Q: The target is a YbaB/EbfC DNA-binding family protein from Actinomycetes.

Target sequence: MATATSRSGSISVVTTEQGLPISITVEPGELRRDPGALAGEILRLCKQAANRAGMERRAELEAAGLSADVLALTGLPKPEDVAEQELLEEQEYEQEPQSWLRPV

Starting minibinder: SKKLLKELDKLIKEIEKVIKKGNPTEKEVKKLEKKLGKLMYKLAKLAEGKKIEPLTVEIEMNEFSENEQMVKIYLAIAKQSKKYLEKLENQ

Predicted starting complex, target first:
């Protein structure tokens, strides 16, 4: 199984290693959010969990002696690519105002 | 809050029907999103100033289209909203 948690810790997901969601855990404050935005964040976290699991799988294969040429054929992500992706996604999420539609 | 619980149950059944039918359209996805948002807003007003522990909801996901994934996630969010409302009523 794979996991991912949002920057604030308000959302976490448990997924298969392919990123299919098994369960979600959401803090009640997130229920004030636009449901499309919340669902999008959940899907993003599922993809993040899959990327981390793929990175770990790549590291296991490398430790088992697979060459760089063979590892490239797997299509598994590199640690630096995953770290870069996560940093960019966290910056987008942290910069987005948490405006609620409740008053209307 | 009994009215909101009934509305959530009705929405859950509507979402389950869309999932069973399969191949939800963008229009169907958007319609469910709007209905869910209205009920989430009502729940948020009832929950003002109250503390509720995070709740976990299981998802049965083996679909491949983005629309199918969104609708199943909306189902999970609706079920979680219902659990939160039930906890609020027990306080």
């Amino acid at each position: 199984m794979a996991t991912a948690t949002s920057r604030s810790g308000s959302i976490s997901v448990v997924t298969t290693e392919q990123g299919l969601p098994i369960s979600i855990t959401v803090e009640p404050g997130e229920l004030r959010r636009d449901p499309g935005a919340l669902a999008g964040e959940i899907l993003r976290l599922c993809k993040q969990a899959a990327n981390r699991a793929g990175m770990e799988r790549r590291a296991e294969l490398e430790a088992a002696g697979l060459s760089a040429d063979v590892l490239a054929l797997t299509g598994l992500p590199k640690p630096e690519d995953v770290a870069e992706q996560e940093l960019l996604e966290e910056q987008e999420y942290e910069q987005e105002p948490q405006s609620w539609l409740r008053p209307v | 809050s009994k009215k909101l619980l009934k509305e959530l149950d009705k929405l859950i059944k509507e979402i389950e029907k869309v999932i069973k039918k399969g191949n939800p359209t963008e229009k169907e996805v958007k319609k469910l999103e709007k209905k869910l948002g209205k009920l989430m807003y009502k729940l948020a007003k009832l929950a003002e100033g109250k503390k509720i522990e995070p709740l976990t909801v299981e998802i049965e996901m083996n679909e491949f289209s983005e629309n199918e994934q969104m609708v199943k996630i909306y189902l999970a969010i609706a079920k979680q909203s219902k659990k939160y409302l039930e906890k609020l009523e027990n306080q």

A: The structures and every effect on binding here are computed, with nothing measured in an assay.

Q: The binder's G37, in helix 2, just grazes target P35. I'm worried G37->F might wreck binding. Should I be?

A: Yes, predicted binding is far worse, and the mutant has no reliable placement on the target. A spot occupied by glycine probably lacks room for a phenyl ring.

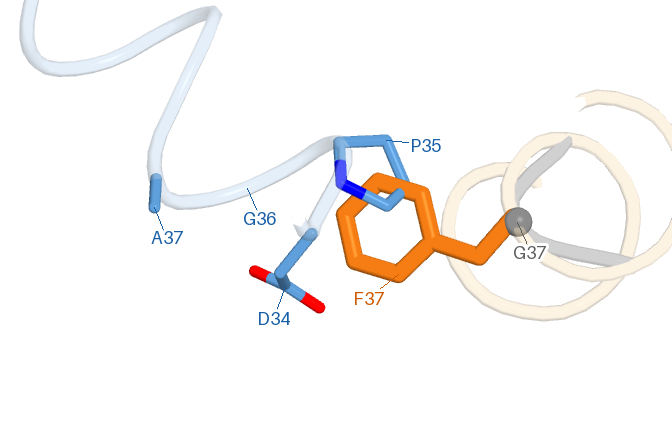
G37->F laid onto the earlier pose near target D34, P35 and G36, with the old side chain gray, the new one orange and target residues blue. Here and below, any dashes link polar atoms that lie close in one sampled model; the text goes by what most predictions agree on, which may be fewer bonds.

Q: M40, in the same helix, rests against target L31 and P35. If I introduce M40->Y, does binding go down?

A: Yes, it is predicted to drop, and the docking becomes uncertain. A rigid ring may fit this nonpolar patch less well than flexible methionine.

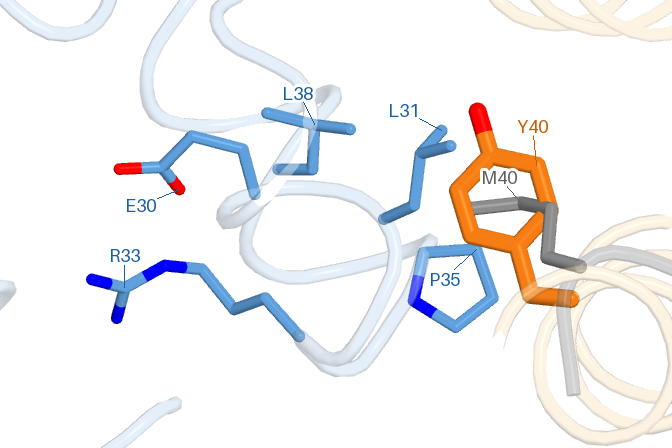
M40->Y near target L31, P35 and L38.

Q: Its neighbor Y41 lies against target R102. Can the Y41->R mutant out-bind the running best?

A: No, the prediction is about a tie, so Y41 stays. Arginine finds no lasting partner, and binder I77 loses contact with target A39. The tyrosine's contact seems dispensable.

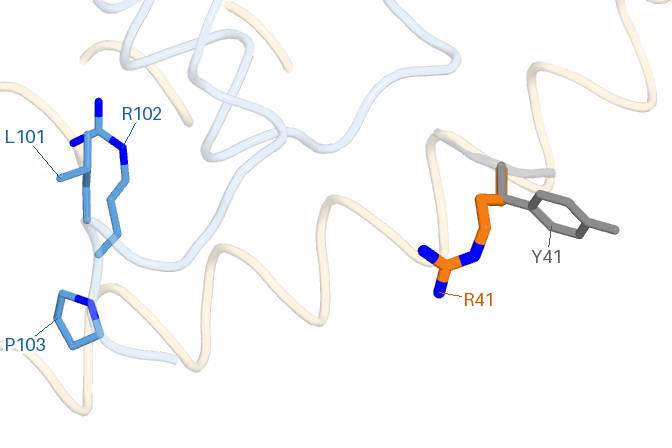
Y41->R near target L101, R102 and P103.

Q: Should I worry about Y41->Q, another replacement for that ring beside target R102?

A: Yes, binding is predicted to worsen, with no dependable bound arrangement. Since arginine gives up the same contact at no clear cost, the contacts don't explain this result.

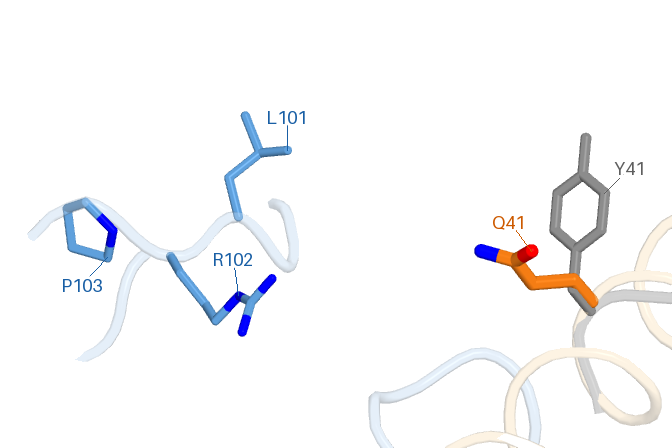
Y41->Q near target L101, R102 and P103.

Q: M61, in a binder loop, touches target P21. Does binding fall with M61->F?

A: Yes, modelled binding falls, and the binder's position is left in doubt. Both side chains are hydrophobic, so the trouble is probably shape.

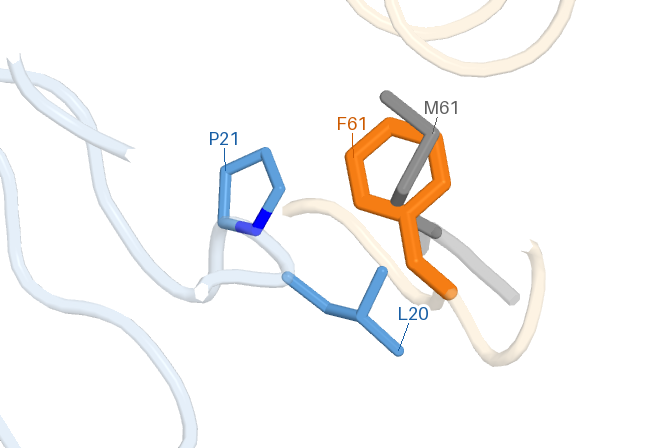
M61->F near target L20 and P21.

Q: E58, on the binder's strand, only brushes target I22 and S23. Can E58->Y beat the running best?

A: Yes, it is predicted to bind better and becomes the running best. Y58 lies against target S23. Elsewhere, binder M61 reaches target C46, binder E66 meets target L43, and binder Q80 hydrogen bonds to the backbone of target I24. Tyrosine favors strands and offers a broad face, which may seat the paired strands better.

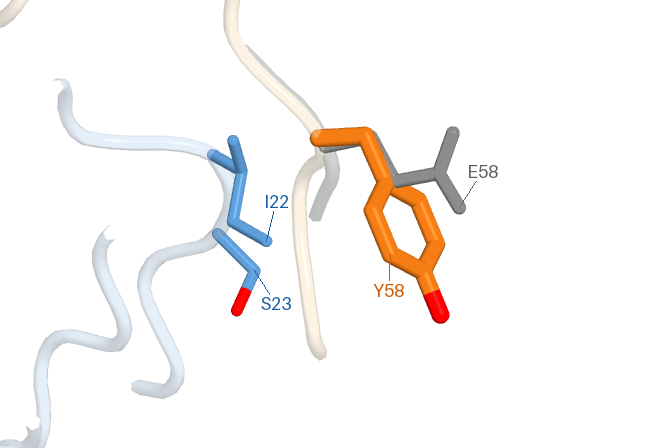
E58->Y near target I22 and S23.

Q: Binder M61 now touches both P21 and C46 of the target. Might M61->D spoil binding?

A: Yes, predicted binding is much weaker. Aspartate holds no stable contact, and the backbone hydrogen bond between binder L55 and target V26 disappears. A short, charged group likely suits this nonpolar spot poorly.

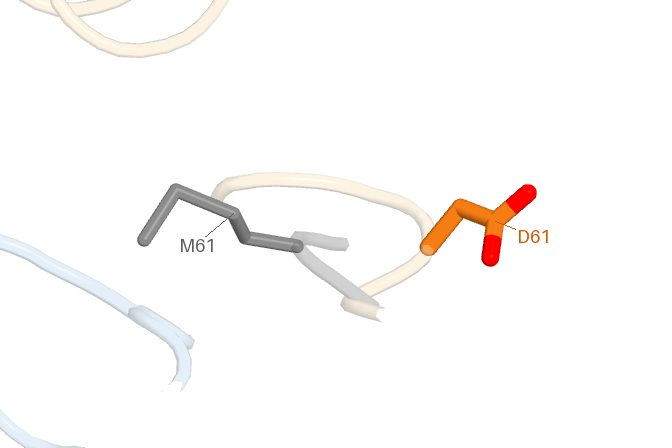
M61->D, with the old binder laid onto the new pose.

Q: E48, in a binder loop, makes glancing contact with target R32. If I introduce E48->I, does binding go down?

A: Yes, sharply in the prediction, and no convincing complex emerges. Losing a negative charge near arginine may matter, but such a faint contact hardly explains so large a drop.

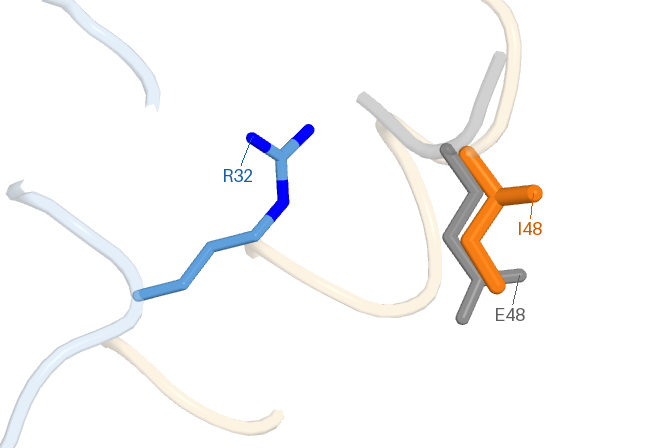
E48->I near target R32.

Q: A76, in the binder's helix 3, skims target I24. Can A76->K out-bind the running best?

A: No, it is predicted to fall far short, without a trustworthy binding mode. Lysine probably forces bulk and charge into a tight hydrophobic space.

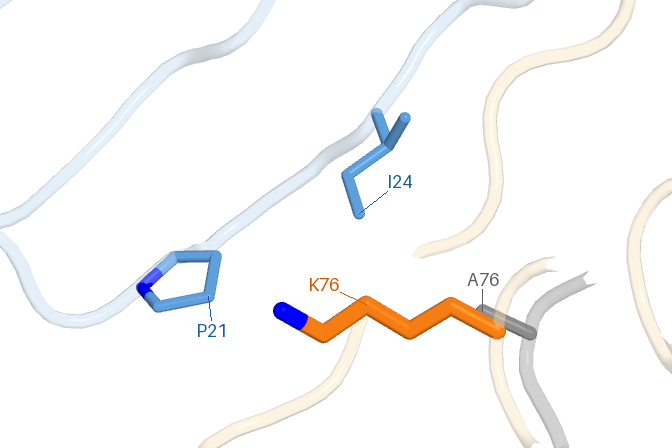
A76->K near target P21 and I24.

Q: Back at binder M40, against target L31 and P35, should M40->I worry me?

A: Yes, binding is expected to worsen greatly, and the placement is uncertain. Isoleucine is nonpolar too, but it branches next to the backbone, which may suit both the helix and the patch poorly.

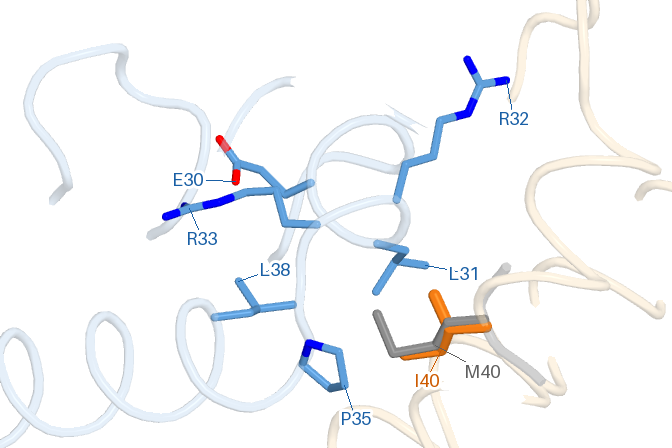
M40->I near target L31, R32, P35 and L38.

Q: L36, in the binder's helix 2, also leans on target P35. Does L36->Y lower binding?

A: Yes, computed binding drops steeply, with no clear way to dock. As at binder positions 37 and 40, an aromatic ring may crowd the close fit around that proline.

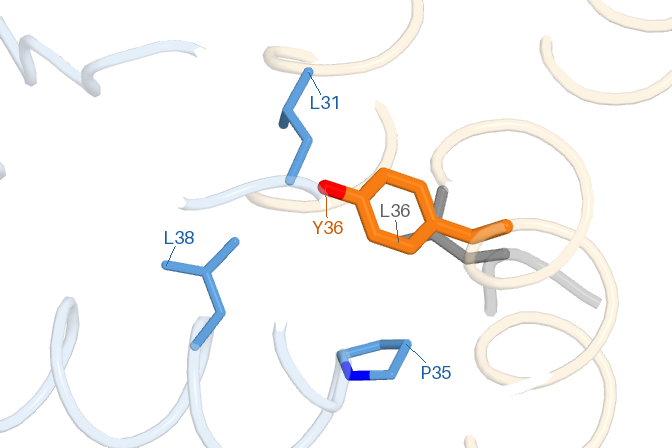
L36->Y near target L31, P35 and L38.

Q: L55, on the binder's strand, shares a backbone hydrogen bond with target V26. Can L55->I outdo the running best?

A: Yes, predicted binding improves, and I55 is carried forward with Y58. The same hydrogen bond remains, so it doesn't explain the gain. Isoleucine's preference for strands may steady the pairing.

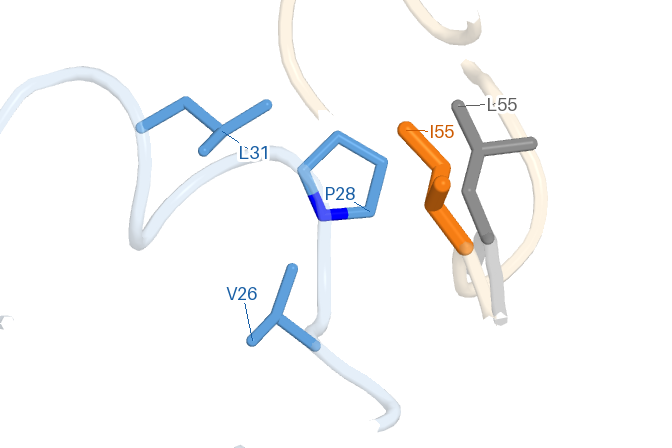
L55->I near target V26, P28 and L31.

Q: E33, in the binder's helix 2, sits against target P35 and G36, close to the like charge of target D34. Is E33->L a danger to binding?

A: Yes, the prediction is far worse, and the complex is poorly defined. Removing an apparent repulsion doesn't pay here, perhaps because a polar side chain better suits the target's backbone at G36, which E33 hydrogen bonds to in the starting design.

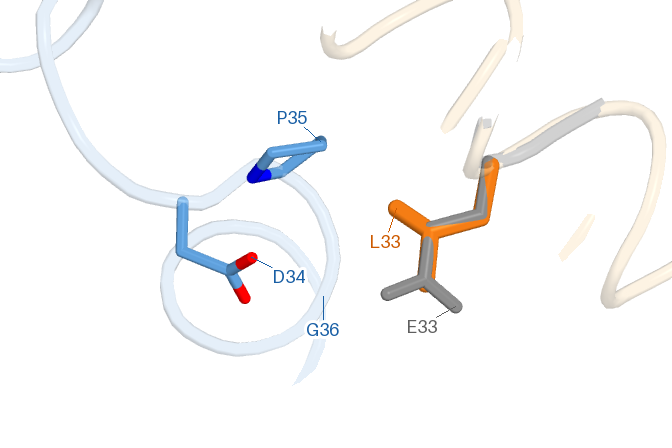
E33->L laid onto the earlier pose near target D34, P35 and G36.

Q: With I55 in place, suppose I return to M40->I, at the binder's contact with target L31 and P35. Does binding go down?

A: Yes, the predicted drop is again large. I40 keeps target L31, but both it and binder E33 lose target P35. Taken with the tyrosine mutant, this suggests the site needs methionine's combination of reach and flexibility.

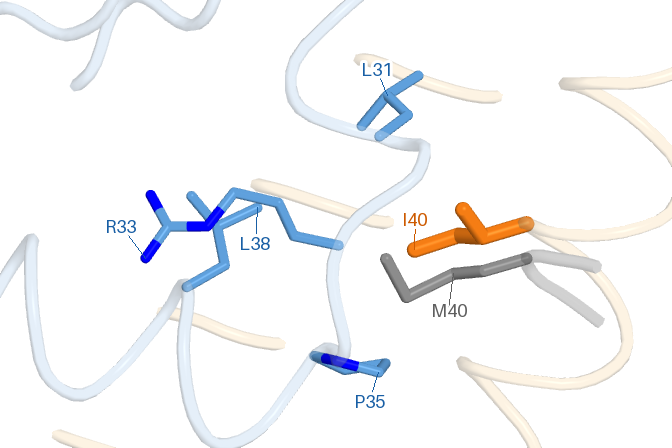
M40->I near target L31, R33, P35 and L38.

Q: Binder I55 pairs its backbone with target V26. Can I55->F out-bind the running best?

A: No, its modelled binding falls far short. F55 touches target I24 and V26, but its backbone bond moves to I24. Binder V57 gains side-chain contact with target I24, while binder P54 and Y58 come away from target E27 and S23, and binder I59 loses its backbone bond to target I22. The ring appears to push the strands out of register.

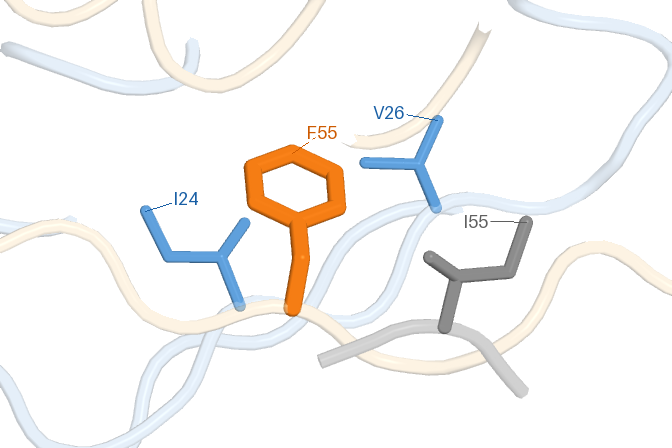
I55->F near target I24 and V26, with the old binder laid onto the new pose.

Q: Q80, in the binder's helix 3, touches target V26 and hydrogen bonds to the backbone of target I24. I'm worried Q80->L might wreck binding. Should I be?

A: No, it is predicted to enhance binding, and L80 joins the running best. Leucine gives up the hydrogen bond but nestles against target V26 and L31. Covering these hydrophobic residues is probably worth more than a polar bond that competes with water.

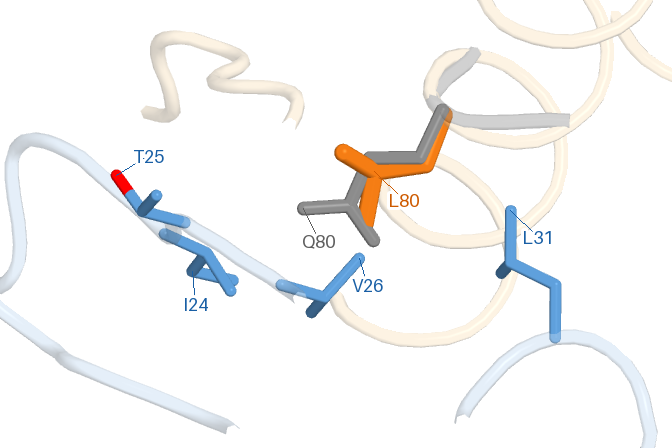
Q80->L near target I24, V26 and L31.

Q: I59, on the binder's strand, contacts target P21, I22 and I24 and has a backbone bond to I22. Does I59->A reduce binding?

A: Yes, heavily, according to the prediction. Alanine keeps the backbone bond, but its side chain reaches only target P21. Binder M61, E66 and L80 lose target C46, L43 and L31 respectively, though binder E33 gains a hydrogen bond to target G36 and binder Y74 meets target P35. Isoleucine's bulk likely anchors this end of the strand.

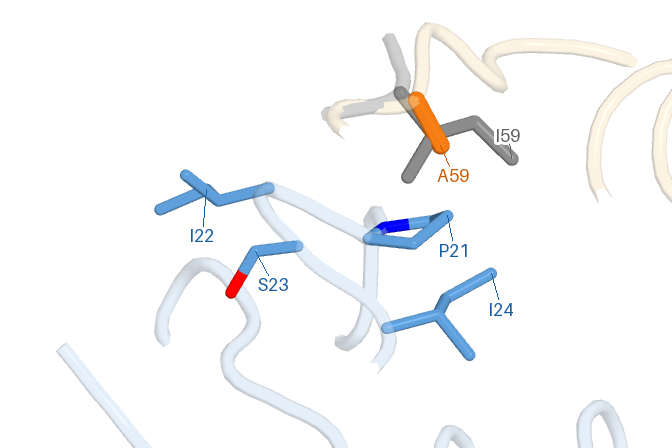
I59->A near target P21, I22 and I24.

Q: A44, in the binder's helix 2, rests on target R32. Can A44->Q beat the running best?

A: No, predicted binding is roughly level, so A44 stays. Glutamine touches the same arginine, suggesting there is room here but little to gain from its extra length.

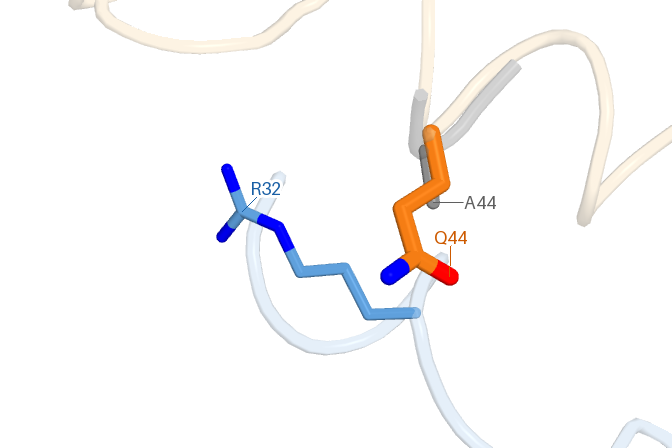
A44->Q near target R32.

Q: T56, on the binder's strand, hydrogen bonds to target T25. Should I fear for binding with T56->D?

A: Yes, it is predicted to be far worse. D56 keeps that bond and binder E33 gains one to the backbone of target G36, but binder Y58 and L80 lose target S23 and L31. Aspartate is a poor strand former and may loosen the surrounding fit.

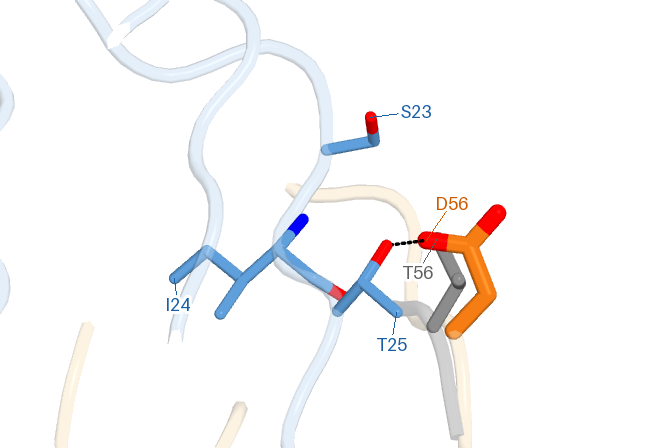
T56->D near target S23, I24 and T25.

Q: Which design is best overall?

A: The one carrying E58->Y, L55->I and Q80->L. It is predicted to bind far better than the start, and its interface is modelled with confidence.

Final sequence: SKKLLKELDKLIKEIEKVIKKGNPTEKEVKKLEKKLGKLMYKLAKLAEGKKIEPITVYIEMNEFSENEQMVKIYLAIAKLSKKYLEKLENQ

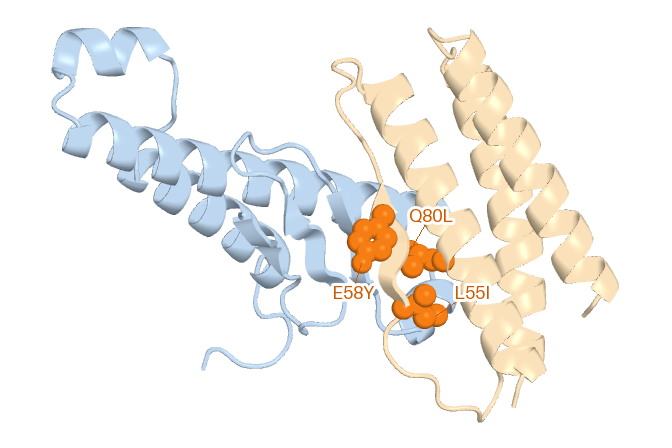
The final complex, with the target pale blue, the binder pale orange and side chains that differ from the start as orange spheres.

Q: What does this target want from a binder?

A: The predictions favor a binder strand whose positions 55, 57 and 59 pair with the backbones of target V26, I24 and I22. Strand-forming side chains suit it: isoleucine at 55 and 59, threonine at 56 and tyrosine at 58.

They also favor well-fitted hydrophobic side chains around that strand. Binder L80 and Y84 cover the patch of target V26, P28 and L31, while binder I73 and I77, never varied here, lie along the target's helix from L38 to L43. Flexible methionine is preferred at binder positions 40 and 61. Around target P35, the binder does best keeping E33, L36 and tiny G37, and E48 is worth retaining near target R32. Binder positions 41 and 44 tolerate some change.

The predictions argue against aromatic rings at binder positions 36, 37, 40, 55 and 61, isoleucine at 40, lysine at 76, aspartate at 56 or 61, and a small side chain at 59.